# Side-chain changes in a nanobody designed against Kocuria 6-phosphogluconolactonase

Target, 6-phosphogluconolactonase from Kocuria: MRAHDRPVPRLVPHADDDRLAEDTARRILEVLERAQDERGEATIALTGGGMGTRVIREVATHPDAQLVDWSRVNVWWSDERFLPGTDPERNGVQAADAWNESLALTWDRVHPVAGADEIDTVDAAAADYRDELAAAAAAEDSLTGLPYVDLALLSLGPDTHVASLFPGRQDVLRHDEPVFAVTDSPKPPPERVTMSLATINSADRVWLLVSGAAKADALAHIRRGTSPVAAPGSAVRGMHETLWLVTEDALPGVPQDPAEDIG

Starting nanobody (VHH): QVKLEESGGGLVQAGGSLRLSCAASGSLDNIGAMGWFRQAPGKEREFVADIRLKNDKTYYADSVKGRFTIYRDNYKNTVYLQMNSLKPEDTAVYYCNARDPAGSNEYWGQGTQVTVSS

Structure prediction before any mutation:
Amino acid sequence: MRAHDRPVPRLVPHADDDRLAEDTARRILEVLERAQDERGEATIALTGGGMGTRVIREVATHPDAQLVDWSRVNVWWSDERFLPGTDPERNGVQAADAWNESLALTWDRVHPVAGADEIDTVDAAAADYRDELAAAAAAEDSLTGLPYVDLALLSLGPDTHVASLFPGRQDVLRHDEPVFAVTDSPKPPPERVTMSLATINSADRVWLLVSGAAKADALAHIRRGTSPVAAPGSAVRGMHETLWLVTEDALPGVPQDPAEDIG
Amino acid sequence: QVKLEESGGGLVQAGGSLRLSCAASGSLDNIGAMGWFRQAPGKEREFVADIRLKNDKTYYADSVKGRFTIYRDNYKNTVYLQMNSLKPEDTAVYYCNARDPAGSNEYWGQGTQVTVSS
């Protein structure tokens, strides 16, 4: 689907991190509940980062969490650090710590990336995750070769990266594989497994978390509507919804209408 | 609560074989993988092999590939490690491990000694 055929991103401002985390958690629960009403299950792709992890904790402690059947929630990661499987720097470990057994998830629906202690190379880990995605797609008779994803949750980096799609790299445009290995990441650790931009954008909804004043330059950059390689965060688009969930301290010179900020 | 009990360790000559067993009791509802780690004297504990309970997919450390095989019984309560072509550097205490799908919570057995003589 072409970018101009998709809903324009909507900017949703929040007074601070607390309001952002609380509002995002409420919105996640509404998406999951609706997906289960419509399809009997729900699928979310998670991200790391401080706010990404904080939001998971807010979901796990939210009173409305009990309205979701967690045994029928499928969990994927948009990217993962290629580190040993129990390393505290893994997005998967941080997410599991955040939900801390409070959510009744089932192990056959949680899809971690293989750890560096389990598999030889980051390329093999990417291939392993592609096989897992393909198996899930086949189990639901998908015509796209990807499982249906109700929501992809992402964090905006200070350099505008999302997942492990870093600015200035041609692999931002890569779509021959739905998941691929990244090496020489500008942020440690150097090796990552990432969903492609096309895979992220195949989700029904894509939400971008923008927390704190340190993200102000990055947010301003993606608002200018530049190229995917220059600012990968500018290129994320859900099939039916794209939200930029931001704190006000990332918005010096706040626009009058958030919907008009995006071209 | 998951409890893990290892068995099958012992003394063997280089080139020999052993099979370790790990019997699990308790609820496995939130366990995604079971496997083996080992710790030689004066070294840190290291990954050996694991098996994903969802689909029996197996993973191995480089140092044991082609020599060790991990598998489950038909009733899915016991995980085995078949160790062939054993070397003196395989000498260690072998620990059964079970962990949640994302790897943040782990359960450990007491360990079983494997000694490989030259």
């Amino acid at each position: 689907m072409r970018a101009h055929d998709r809903p324009v991103p909507r900017l949703v401002p929040h007074a601070d991190d607390d309001r952002l985390a609380e509002d995002t958690a409420r919105r996640i629960l509404e998406v999951l509940e609706r997906a289960q009403d419509e399809r009997g299950e729900a699928t979310i792709a998670l991200t790391g980062g401080g706010m990404g992890t904080r939001v998971i904790r807010e979901v796990a402690t939210h009173p409305d969490a009990q309205l979701v059947d967690w045994s029928r929630v499928n969990v994927w990661w948009s990217d993962e650090r290629f580190l040993p499987g129990t390393d505290p720097e893994r997005n998967g470990v941080q997410a599991a710590d955040a939900w801390n057994e409070s959510l009744a998830l089932t192990w056959d629906r949680v899809h971690p990336v293989a750890g560096a202690d389990e598999i030889d190379t980051v390329d093999a880990a990417a291939a392993d995750y592609r096989d897992e995605l393909a198996a899930a797609a086949a189990a639901e008779d998908s015509l796209t070769g990807l499982p249906y994803v109700d929501l992809a949750l992402l964090s905006l980096g200070p350099d505008t990266h999302v997942a492990s799609l870093f600015p200035g790299r041609q692999d931002v445009l890569r779509h021959d594989e739905p998941v691929f290995a990244v090496t020489d990441s500008p942020k440690p650790p150097p090796e990552r497994v990432t969903m492609s931009l096309a895979t992220i954008n195949s989700a029904d909804r894509v939400w971008l978390l923008v927390s704190g004043a340190a993200k102000a330059d990055a947010l301003a950059h993606i608002r200018r509507g530049t190229s995917p390689v220059a600012a990968p965060g500018s290129a994320v688009r859900g099939m039916h919804e794209t939200l930029w969930l931001v704190t006000e301290d990332a918005l010096p010179g706040v626009p009058q209408d958030p919907a008009e900020d995006i071209g | 609560q998951v409890k893990l009990e290892e068995s099958g360790g012992g003394l063997v000559q280089a080139g020999g074989s052993l099979r370790l067993s790990c019997a699990a009791s308790g609820s496995l509802d939130n366990i995604g993988a079971m496997g083996w780690f080992r710790q030689a004297p004066g070294k840190e504990r290291e990954f050996v092999a694991d098996i994903r309970l969802k689909n029996d997919k197996t993973y191995y450390a480089d140092s044991v590939k082609g020599r060790f095989t991990i598998y489950r019984d038909n009733y899915k309560n016991t995980v085995y490690l078949q160790m062939n072509s054993l070397k003196p550097e395989d000498t260690a205490v072998y620990y059964c491990n079970a962990r949640d799908p994302a790897g943040s919570n782990e359960y450990w057995g007491q360990g079983t000694q494997v000694t490989v003589s030259s």

The site spanned helices and loops of the target and was strongly acidic, including Glu101, Asp117, Glu118, Asp120, Asp128 and Glu132. It also presented nonpolar side chains such as Val93, Trp107 and Val110. The starting binder met this surface with CDR2, CDR3 and part of its framework. Residues are numbered sequentially along each chain, not by an antibody scheme.

All structures and binding outcomes were derived from computed models, and none was measured. Each candidate was made from, and compared with, the best design up to that point, termed the parent.

## K57N

In simulations of the complex, the K57N candidate bound far less favorably than the parent. The binder's Lys57, in CDR2, had formed a salt bridge with target Asp128, whereas the candidate could not be placed reliably on the target. Asparagine is shorter and neutral, so losing the charge pair was a plausible cause. Lys57 was retained.

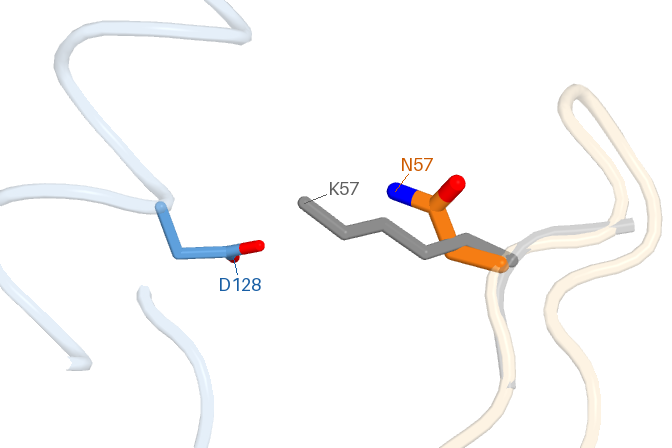
K57N beside target Asp128, overlaid on the parent's pose, with the old side chain gray, the new one orange and target residues blue. Throughout, dashed lines are the polar contacts of just the one model drawn; some don't hold up in repeat predictions, and the text doesn't count them.

## N105K

With N105K in CDR3, the binder was predicted to bind much better. Its Asn105 had hydrogen-bonded to target Glu101; the lysine lay against that glutamate and hydrogen-bonded to target Asn100. Binder Arg99 also gained contact with target Thr86. The added reach and positive charge probably suited this acidic loop. The candidate became the parent.

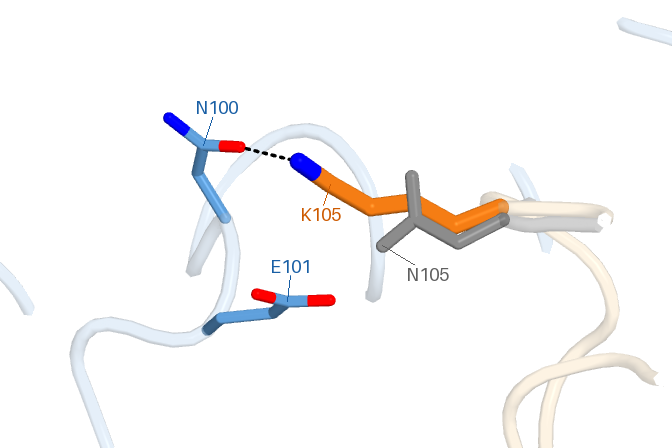
N105K with target Asn100 and Glu101.

## L53R

For the L53R candidate, predicted affinity rose. Leucine and arginine at this CDR2 position both rested on target Trp107, and the contact between binder Arg99 and target Thr86 lapsed, so contacts alone did not explain the gain. Arginine may have offered a cation–π interaction with the indole ring, or a broader attraction to the acidic surface. The change was carried forward.

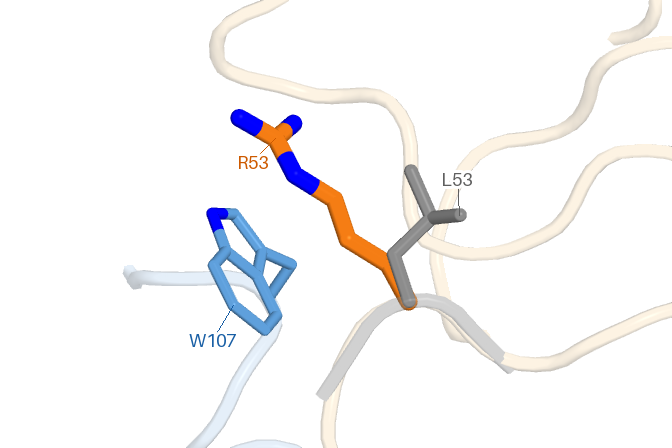
L53R with target Trp107.

## D50E and G103A

Carrying D50E in CDR2 and G103A in CDR3, the binder was expected to be much weaker than the parent. Glu50 kept the like-charge approach to target Glu118 without the packing that Asp50 had made. Binder Gly103 had grazed target Gly85, Thr86 and Val93, while the alanine lay against target Glu101.

Elsewhere, binder Arg52 and Lys57 gained salt bridges to target Asp128 and Asp131, respectively. However, binder Lys54 lost hydrogen bonds to target His111 and the Val110 backbone, and binder Asn30 lost its bond to target Glu101. This suggested a shifted interface, attributable to neither change alone. Both were discarded.

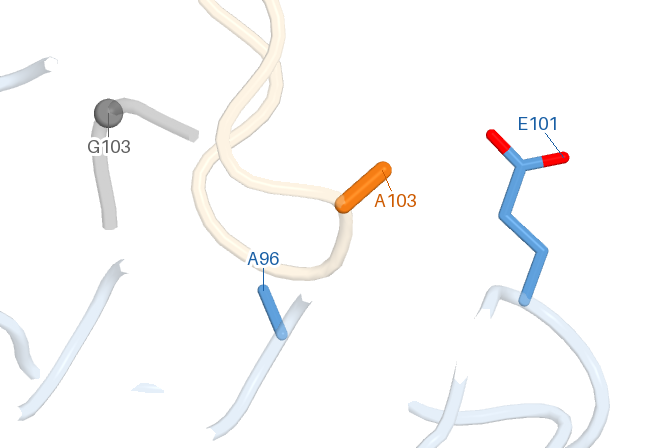
G103A with target Ala96 and Glu101, the parent overlaid on the candidate's pose.

## R52W and Y59M

The candidate combining R52W and Y59M in CDR2 bound far less favorably in simulation. In the parent, Arg52 paired with target Glu118, while Tyr59 lay against target Ala114 and Glu118 and hydrogen-bonded to Asp128. No dependable model of the new complex emerged. Removing both a positive charge and a hydroxyl probably left these carboxylates poorly matched, although the two effects were not separated. Neither change was kept.

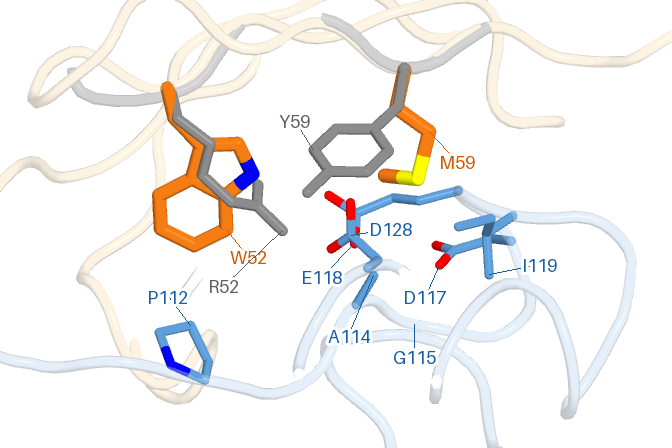
R52W and Y59M overlaid on the parent's pose, near target Ala114, Glu118 and Asp128.

## N30S and Y59F

When N30S in CDR1 was made with Y59F, the binder was predicted to bind much worse. Ser30 made no stable contact in place of the hydrogen bond from Asn30 to target Glu101. Phe59 sat against target Glu118 and Ile119 but lacked the hydroxyl that had bonded to Asp128. Binder Arg99 gained contacts with target Thr86 and Asp117, while binder Ala102 left target Gly92. Either lost hydrogen bond could have contributed, and the parent was unchanged.

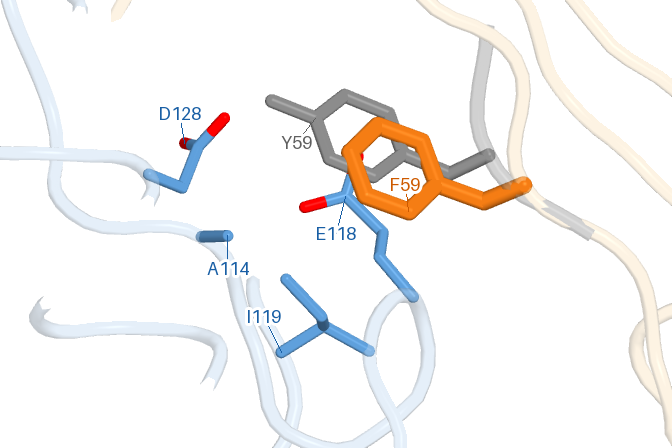
Y59F with target Ala114, Glu118, Ile119 and Asp128.

## D50N and R53Y

For D50N with R53Y, computed affinity fell sharply. Binder Asn50 replaced a like-charge approach to target Glu118 with a hydrogen bond, ordinarily a favorable exchange. Tyr53, however, lost the arginine's hold on target Trp107, and binder Pro101 parted from target Val110, among other rearrangements. New salt bridges to target Asp131 and Glu132 apparently did not compensate. The pair was dropped, leaving the effect of D50N alone unknown.

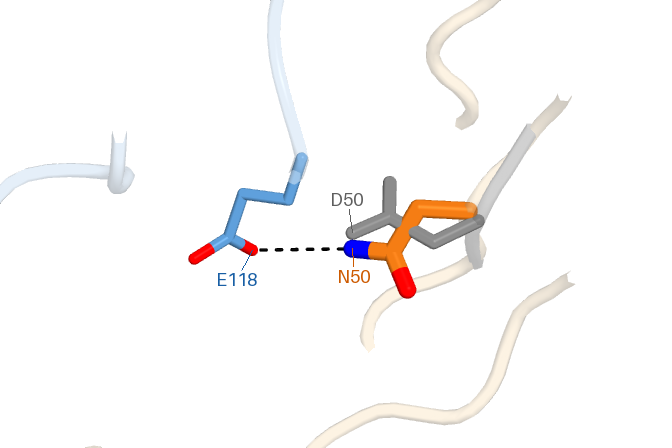
D50N with target Glu118, the parent overlaid on the candidate's pose.

## R53Q

Carrying R53Q, the binder was predicted to be weaker than the parent. Glutamine still lay against target Trp107, although binder Asn30 lost its hydrogen bond to target Glu101. Since neutral leucine and glutamine both touched the ring yet fared worse than arginine, positive charge seemed to matter here. Arg53 was retained.

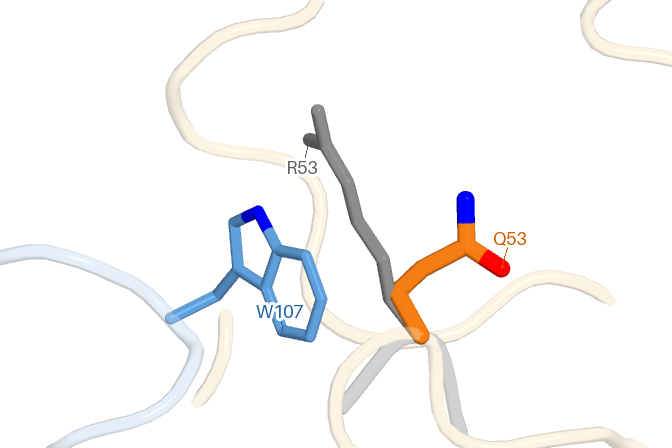
R53Q with target Trp107.

## K57Y and P101I

In simulations, K57Y together with P101I in CDR3 gave far less favorable binding. The changes removed the lysine paired with target Asp128 and the proline seated against target Trp107 and Val110, and the resulting pose was uncertain. Because replacing binder Lys57 alone had already been very costly, the result said little about isoleucine. Both changes were set aside.

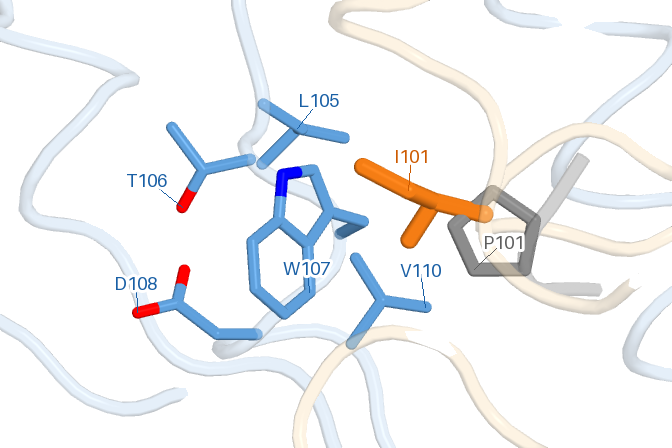
P101I overlaid on the parent's pose, near target Leu105, Trp107 and Val110.

## G32F and K57W

With G32F in CDR1 and K57W, the binder was expected to bind much worse. Binder Gly32 had only brushed target Trp107, and no reliable pose showed whether phenylalanine could fit there. Tryptophan, like asparagine and tyrosine, could not reproduce the salt bridge from binder Lys57 to target Asp128, which may have been enough to explain the result. Neither change was adopted.

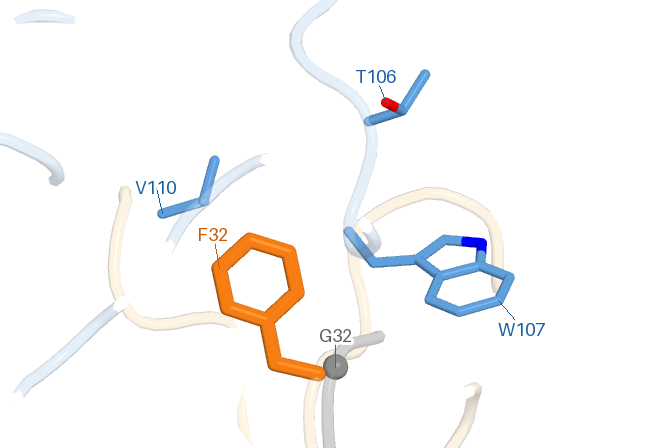
G32F overlaid on the parent's pose, near target Thr106, Trp107 and Val110.

## N30S and A33I

For N30S with A33I, both in CDR1, predicted affinity rose. Binder residue 30 gave up its hydrogen bond to target Glu101 and, as serine, lightly touched target Trp107. Ile33 just reached target Glu118, whereas alanine had made no consistent contact. Binder Arg99 regained target Thr86, and binder Pro101 added contact with target Pro112.

The marginal CDR1 contacts explained little, so any benefit may have come from repositioning CDR3. Ser30 was evidently tolerable in this combination, which cast suspicion on Y59F in the earlier pair. Both changes entered the parent.

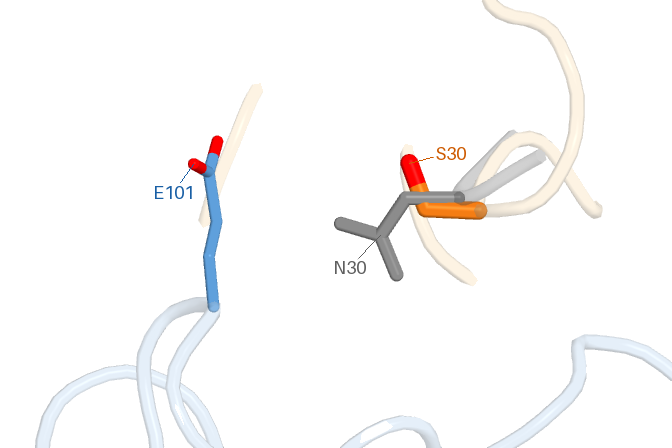
N30S with target Glu101.

## R53I

Carrying R53I, the binder was modelled as weaker than the parent. Isoleucine did not maintain contact with target Trp107, and binder Ser104 separated from target Val93. The short, branched side chain lacked both the reach and the charge of arginine, consistent with the earlier results at this position. Arg53 stayed.

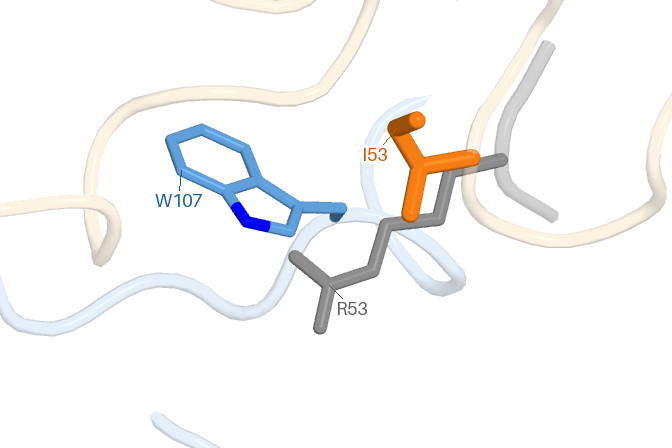
R53I with target Trp107.

## I33L and P101R

The candidate with I33L and P101R bound far less favorably in simulation. Binder Ile33 had been at the edge of the interface, while binder Pro101 had nestled against target Trp107, Val110 and Pro112. The new complex was too uncertain for contacts to be assigned. A long, charged side chain may have fitted that nonpolar patch poorly, but an effect of Leu33 could not be excluded. Both were discarded.

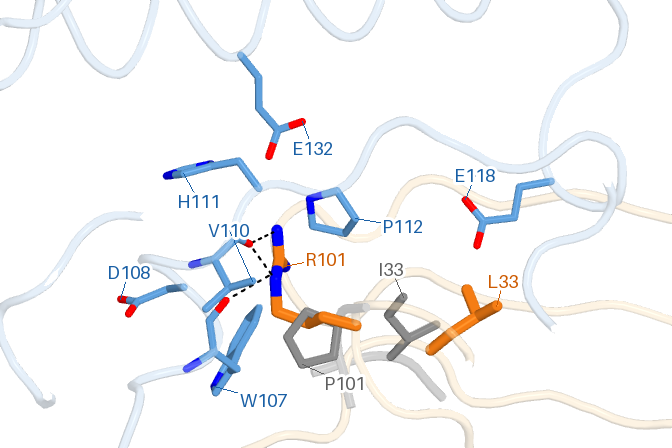
I33L and P101R overlaid on the parent's pose, near target Trp107, Val110, Pro112 and Glu118.

## P101Y and A102N

When P101Y and A102N were made in CDR3, the binder was predicted to bind much worse. Tyr101 kept target Trp107 and Val110 and reached Leu105 and Thr106, but left Pro112. Where Ala102 had rested on target Gly92, the asparagine hydrogen-bonded to its backbone and touched target Ala96. Binder Arg99 switched its salt bridge from target Glu118 to Asp117, and binder Ser104 lost target Ala96.

Despite the new contacts, losing the rigid proline may have altered the loop's shape, though neither change was isolated. The parent was kept.

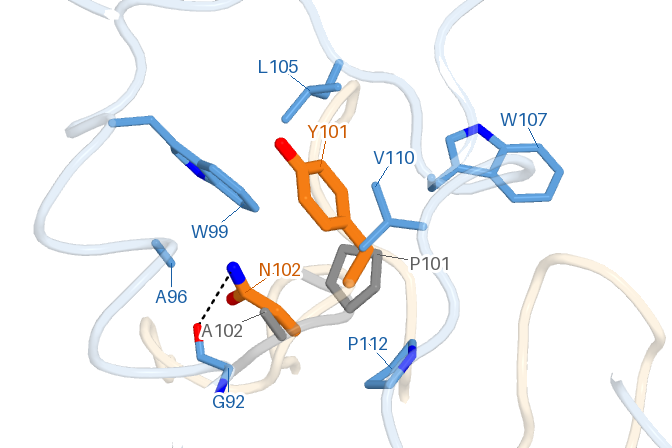
P101Y and A102N with target Gly92, Ala96, Leu105, Trp107, Val110 and Pro112.

## D100F and E106Q

For D100F with E106Q, both in CDR3, computed affinity rose. Binder Asp100 had scarcely reached target Ala96, whereas the phenylalanine settled against target Leu105, Thr106, Trp107 and Val110, with binder Pro101 still in place. Gln106 preserved the glutamate's contact with target Thr86. Binder Ser104 traded target Val93 and Ala96 for hydrogen bonds to Asp97, and binder Ala102 left target Gly92.

Covering the nonpolar patch and removing two negative charges near an acidic surface could both have helped, and their contributions were not separated. Both changes were carried forward.

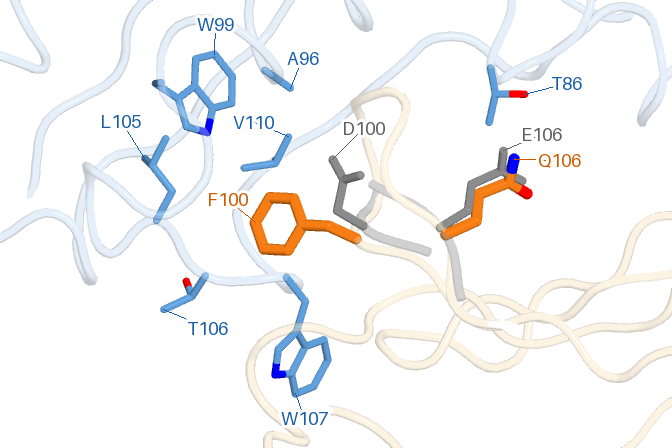
D100F and E106Q with target Thr86, Ala96, Leu105, Thr106, Trp107 and Val110.

## Final design

The best design carried N30S, A33I, L53R, D100F, N105K and E106Q, and was predicted to bind far better than the starting nanobody. In its confidently modelled interface, binder Lys105 formed a salt bridge with target Glu101.

Final sequence: QVKLEESGGGLVQAGGSLRLSCAASGSLDSIGIMGWFRQAPGKEREFVADIRRKNDKTYYADSVKGRFTIYRDNYKNTVYLQMNSLKPEDTAVYYCNARFPAGSKQYWGQGTQVTVSS

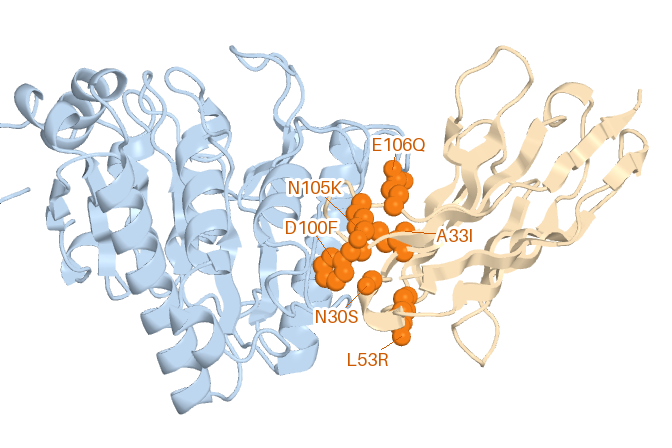
The final complex, with the target pale blue, the binder pale orange and side chains that differ from the start shown as orange spheres.

## What the predictions favored

The predictions favored long, positively charged side chains facing the target's carboxylates. Single changes supported binder Lys57 at target Asp128, Lys105 at target Glu101 and Arg53 against target Trp107. Other persistent contacts joined binder Arg52 and Arg99 to target Glu118, Lys54 to target Glu132, and the Tyr59 hydroxyl to target Asp128.

At the nonpolar patch around target Trp107 and Val110, the favored arrangement was an aromatic ring at binder position 100 beside proline at 101. This rested on paired changes, as did the support for binder Ser30, Ile33 and Gln106.

The models argued against neutral replacements for binder Lys57 or Arg53. Every candidate replacing binder Arg52, Tyr59 or Pro101 also fared much worse, though always alongside another change. Extra salt bridges or packing did not appear to compensate when established contacts were disturbed.